Q: The target is a stalk domain-containing protein from Paenibacillus, and both chains are numbered sequentially.

Target: MSCVTPVSKQLFVPAKAAFEAKGAKFSADTKVITVTKGSNKLEFPVYKSIATLNGKHSTLNGVIVFNGIDYFVPQQAIDLIQ

Starting nanobody: QVQLQESGGGLVQPGGSLRLSCAASGSISSFYFMGWYRQDPGKGRELVALIYSNGRTKYAGSVKGRFTISRDNAKNTVYLEMSSLKPEDTAVYYCNAFSRESPDYMLAFWGQGTQVTVSS

Structure prediction before any mutation:
Amino acid sequence: MSCVTPVSKQLFVPAKAAFEAKGAKFSADTKVITVTKGSNKLEFPVYKSIATLNGKHSTLNGVIVFNGIDYFVPQQAIDLIQ
Amino acid sequence: QVQLQESGGGLVQPGGSLRLSCAASGSISSFYFMGWYRQDPGKGRELVALIYSNGRTKYAGSVKGRFTISRDNAKNTVYLEMSSLKPEDTAVYYCNAFSRESPDYMLAFWGQGTQVTVSS
């Protein structure tokens, strides 16, 4: 019925390293992560499960978190930018 | 293998109080942090409260001063004490934990959720 069920065990990766490995520019503050590559701008409010790509909203399958050192995102978030 | 089980949700009048519990099947001292998130139907999840392995806490601004997160390592349980409840607090509340797997990734674990409804 609901096709989107939270995964009980889910992989999260360090956002800065992962996005930079795809050639994107990464910046973040306590409220939002911003990723740019070419003409694309991707934003992730920290501690929420939403994303904005060039102004269009989508829902992630996990919540953006900060572990005290790095920001972590679900793999789905990395896949939003080519 | 980690399982998280929430309990303590229910229907309460505005101004009332509830205590949510999240029992883990493994040692909670092995996590970076545990916490509570909430979600309205059709919307994304958002943070309510976190408790780190060193005991530090973080709260969403909308609940600061009203909610308290705590843990009991001997019982492998994390609690959310909710007071001065408002209709805006109505949501499904999810327990969550992030494990220390490696420098290159974390694993997130989620419970199935418990409904909290605040209405007169």

A: All structures and binding effects here are computed predictions, not laboratory measurements.

Q: What does the nanobody substitution Y52R do in CDR2?

A: Predicted binding is about the same. Tyr52 hydrogen-bonds to the backbone of target Phe66, and arginine reaches that of neighbouring Asn67 instead. One long donor appears to stand in for another, and the starting design remains the incumbent.

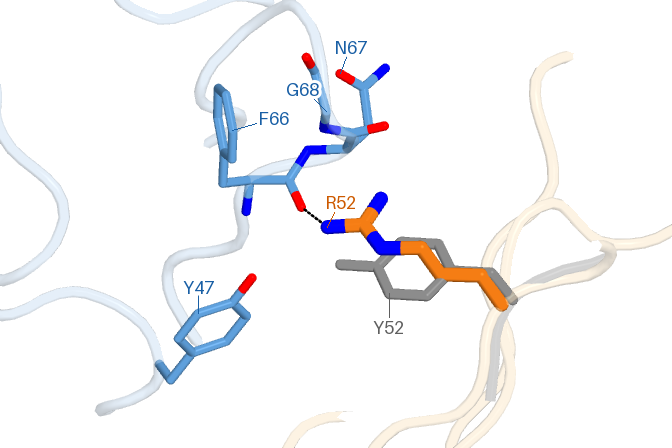
Y52R near target Tyr47, Phe66 and Asn67, with the old side chain gray, the new one orange and target residues blue. Throughout, dashed lines are the polar contacts of just the one model drawn; a bond that most other predictions lack is treated as absent in the text.

Q: What about L107Q+A108L in CDR3?

A: This variant scores below the incumbent. Leu107 lies against target Lys9 and Leu11, while Ala108 touches Phe12 and shares a backbone hydrogen bond with Gln10. The variant cannot be placed reliably, so lost hydrophobic contact at 107 and crowding at 108 are only possibilities.

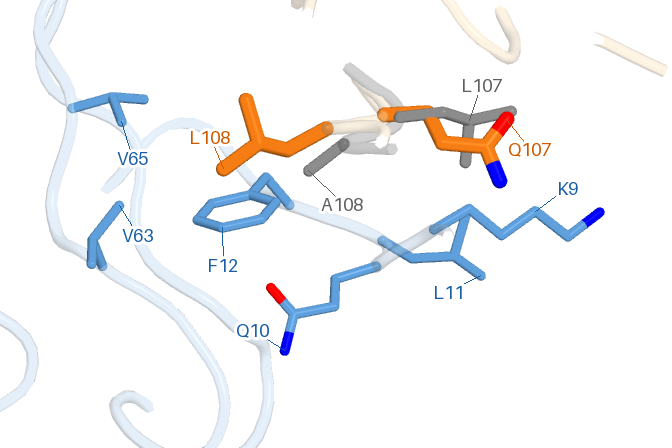
L107Q+A108L beside target Lys9, Gln10, Leu11 and Phe12.

Q: How does P103K+Y105L fare in the same loop?

A: Predicted binding hardly changes, and the incumbent stays. Lys103 gives up proline's marginal contact with target Pro14. Leu105 keeps tyrosine's contact with target Leu11 and adds Val13, suggesting that this hydrophobic patch does not require a ring.

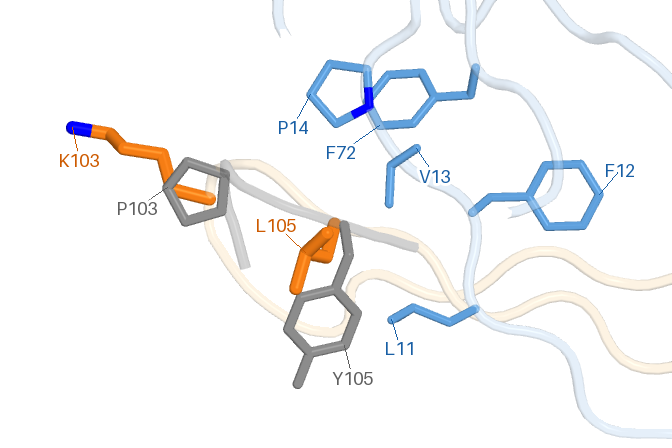
P103K+Y105L near target Leu11, Val13 and Pro14.

Q: And Y52R+S99L+A108G, spanning CDR2 and CDR3?

A: It is expected to be a stronger binder and becomes the incumbent. Arg52 keeps the bond to target Phe66's backbone, and position 99 has no persistent target contact either way. Gly108 retains the backbone bond to Gln10 but leaves Phe12, and nanobody Met106 leaves Asn67.

These contacts do not explain the gain. Y52R alone was neutral, which points to the CDR3 substitutions or the combination.

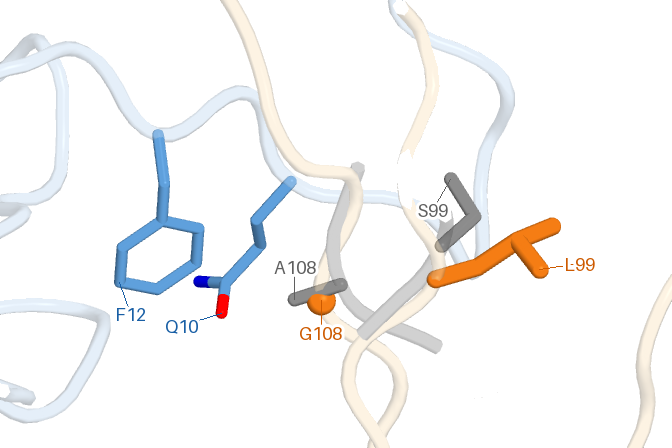
S99L and A108G with target Gln10 and Phe12.

Q: What happens with R52P+G108S?

A: Predicted binding is weaker. Proline has no donor to replace Arg52's bond to target Phe66. Ser108 keeps the Gln10 bond and touches Phe12, while nanobody Glu46 loses target Lys48. The missing donor is a plausible cause, but this step does not isolate it.

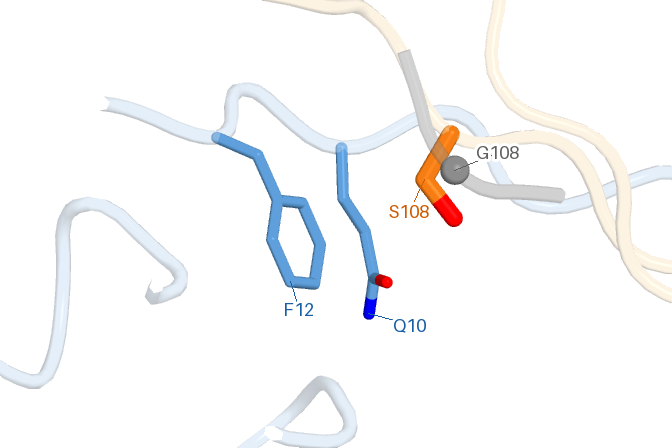
G108S beside target Gln10 and Phe12.

Q: What does N96L do at the base of CDR3?

A: It scores below the incumbent. Asn96 makes no lasting target contact, and leucine only grazes target Val63. Nanobody Trp110 gains a backbone bond to Ser8, while Glu46 loses Lys48. Asparagine may support the loop's shape, though the contacts leave the cause unclear.

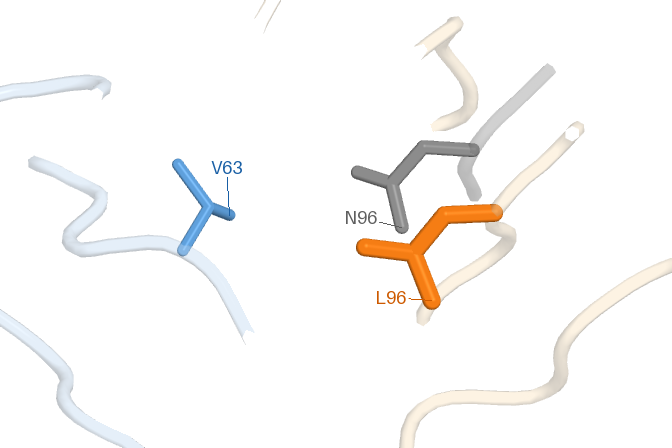
N96L near target Val63.

Q: How about N96D+F98P+M106Q, all in CDR3?

A: Predicted binding is far weaker, with no dependable placement on the target. In the incumbent, Phe98 covers target Phe12, Val63 and Val65, and Met106 touches Phe72 and bonds backbone to backbone with Phe12. Removing both hydrophobic side chains probably costs much, although proline's rigidity or the charge at 96 could contribute.

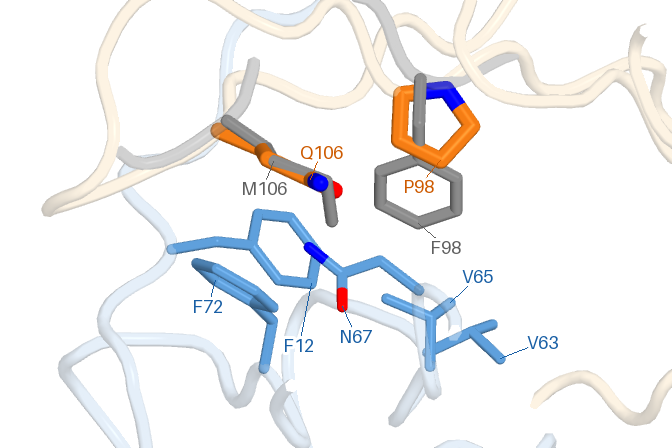
F98P and M106Q among target Phe12, Val63, Val65 and Phe72.

Q: And F98S+Y105D+G108D?

A: This is expected to be a much weaker binder, and its position is too uncertain to read contacts. Phe98's ring is gone, and aspartates replace Tyr105, beside target Leu11 and Val13, and Gly108, beside Gln10. Small polar and charged groups likely suit this largely hydrophobic surface poorly, but no single substitution can be blamed.

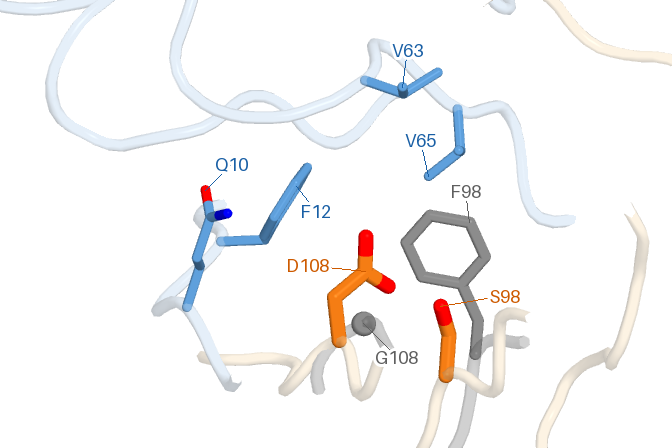
F98S and G108D near target Gln10, Phe12, Val63 and Val65.

Q: What does R52I do by itself?

A: Predicted binding is weaker. Arg52's bond to target Phe66 disappears, and isoleucine finds no stable contact. Since tyrosine and arginine behave alike, the position seems to want a long hydrogen-bond donor.

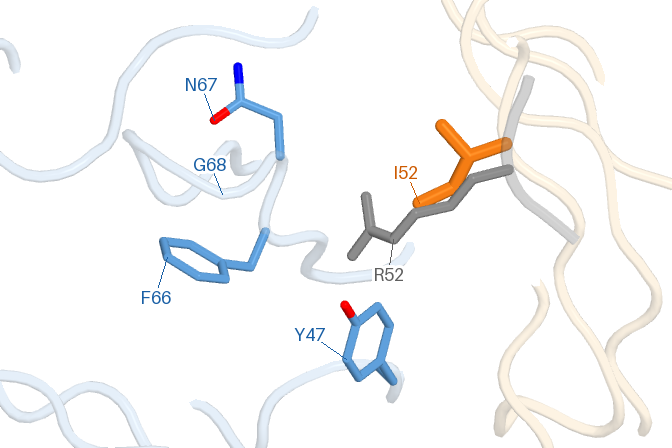
R52I near target Tyr47, Phe66 and Asn67.

Q: What about R52L+L107E?

A: The pair scores below the incumbent. Leucine, like isoleucine, cannot bond to target Phe66. Glu107 stays against target Lys9 but loses Leu107's contact with Leu11. Any attraction to the lysine apparently fails to offset these losses.

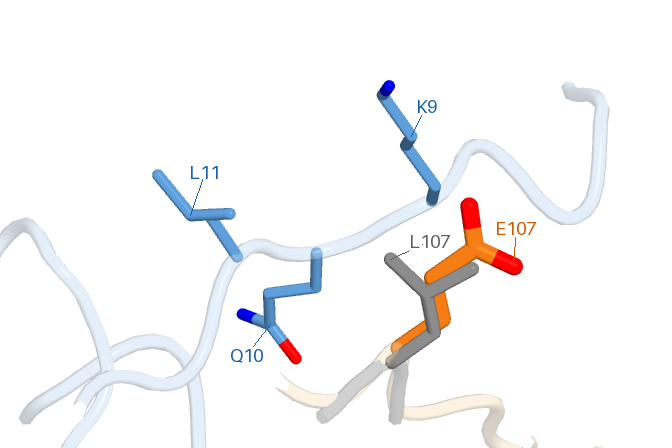
L107E beside target Lys9, Gln10 and Leu11.

Q: How does R100Q+Y105R turn out in CDR3?

A: Predicted binding is stronger, making this the incumbent. Arg100 has no regular partner, whereas Gln100 hydrogen-bonds to target Asn67. Arg105 loses Val13 but still rests against Leu11, presumably through its aliphatic stem.

Elsewhere, nanobody Tyr32 and Trp110 gain bonds to the backbones of target Asn67 and Asn61, respectively, and Asp104 meets Pro14. This wider network may explain the gain, which belongs to the pair.

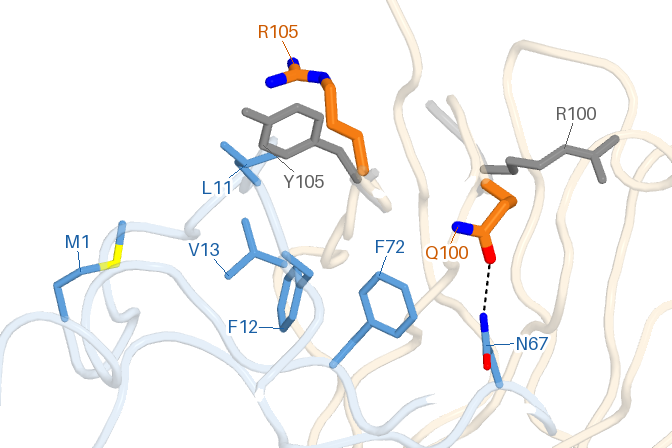
R100Q+Y105R near target Leu11, Val13 and Asn67.

Q: What does K58A do in CDR2?

A: It is expected to be a weaker binder. Lys58 lies against target Tyr47, which alanine cannot reach, so the long chain probably helps cover that ring. The nanobody's Asp104 also loses Pro14, and Trp110 loses Asn61.

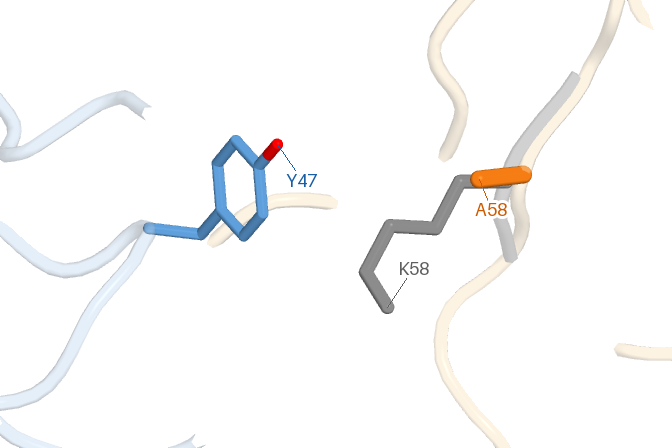
K58A beside target Tyr47.

Q: And R105D in CDR3?

A: It scores below the incumbent. Aspartate still touches target Leu11, but the same Asp104 and Trp110 contacts vanish, while Trp110 gains a backbone bond to Ser8. A second negative charge beside nanobody Asp104 may unsettle the loop.

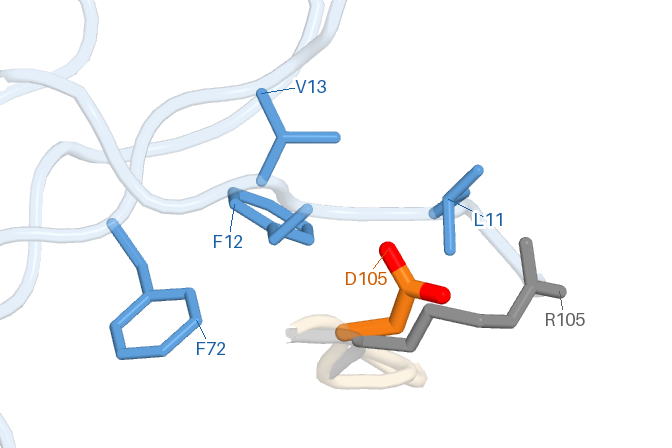
R105D near target Leu11, Phe12 and Val13.

Q: What comes of F33W+Q100S+P103Y, across CDR1 and CDR3?

A: Predicted binding is far weaker. Trp33 keeps phenylalanine's contact with target Val65 and adds Asn67, but Ser100 loses glutamine's bond to Asn67. Tyr103 only brushes Phe72, where proline also grazed Pro14. Nanobody Phe98 leaves Val63, and Trp110 trades Asn61 for Ser8. The larger rings may shift the interface, though the lost bond could matter as much.

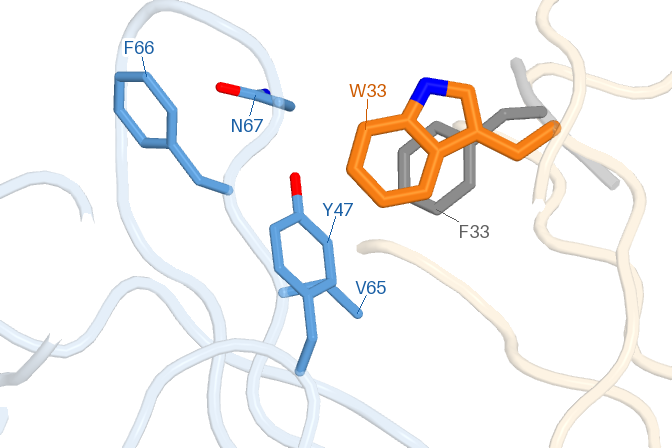
F33W near target Val65, Phe66 and Asn67.

Q: What about F33M alone?

A: It scores above the incumbent and replaces it. Methionine touches target Val65 just as phenylalanine does, so the contacts offer no explanation. A flexible hydrophobic chain may simply fit there more easily.

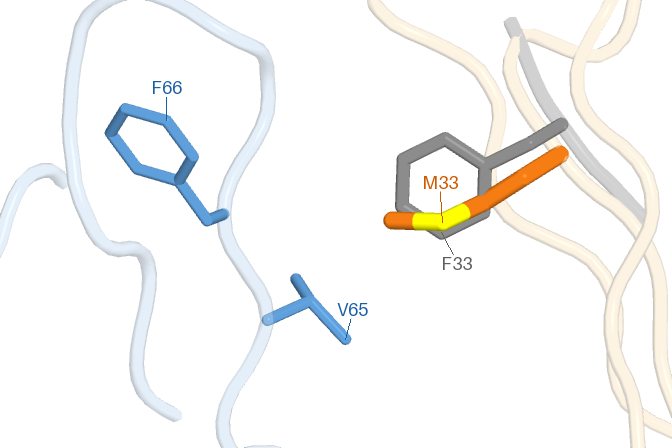
F33M beside target Val65 and Phe66.

Q: And T57L+K58V in CDR2?

A: Predicted binding is much weaker. Position 57 stays clear of the target, and Val58 only skims Tyr47, where lysine made full contact. Nanobody Met33 gains Asn67, and Trp110 swaps Asn61 for Ser8. The shortened side chain echoes K58A, but T57L may add to the drop.

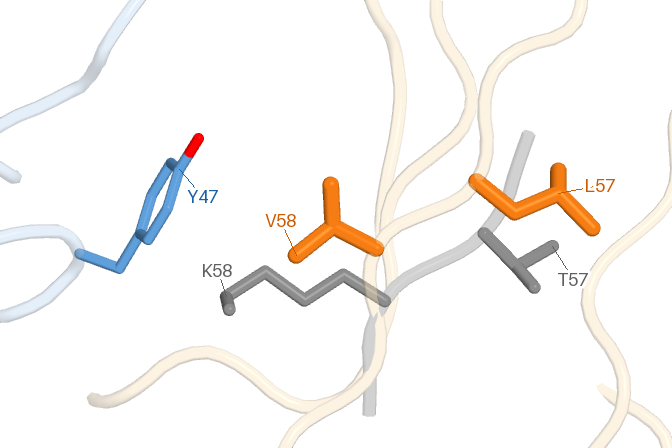
T57L+K58V near target Tyr47.

Q: Which design is best overall?

A: The incumbent carrying F33M+Y52R+S99L+R100Q+Y105R+A108G is expected to be a far stronger binder than the start, and its interface is modelled with confidence.

Final nanobody: QVQLQESGGGLVQPGGSLRLSCAASGSISSFYMMGWYRQDPGKGRELVALIRSNGRTKYAGSVKGRFTISRDNAKNTVYLEMSSLKPEDTAVYYCNAFLQESPDRMLGFWGQGTQVTVSS

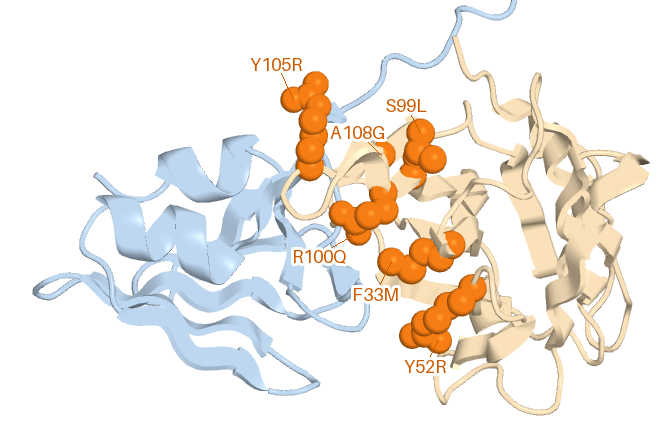
The final complex, with the target pale blue, the nanobody pale orange and side chains that differ from the start as orange spheres.

Q: What does this target want from a binder?

A: The predictions favor backbone pairing supported by hydrophobic cover. Nanobody Met106 and Gly108 pair with target Phe12 and Gln10, while framework Arg45 and Leu47 pair with Ser49 and Tyr47. Nonpolar side chains suit nanobody positions 33, 98, 106 and 107: methionine against target Val65, phenylalanine over Phe12, Val63 and Val65, methionine by Phe72, and leucine along Lys9 and Leu11. For the last three, the evidence comes from combined substitutions.

Around that core, the predictions favor long side chains: lysine at 58 over target Tyr47, arginine rather than aspartate at 105 against Leu11, and a donor at 52, where the final arginine bonds to Tyr47. Nanobody Gln100 and Tyr32 supply hydrogen bonds to target Asn67.

The modelled results argue against aliphatic residues at 52, short ones at 58, leucine at 96 and stripping CDR3 of its hydrophobic groups. Position 108 seems best kept small, though it is never varied alone.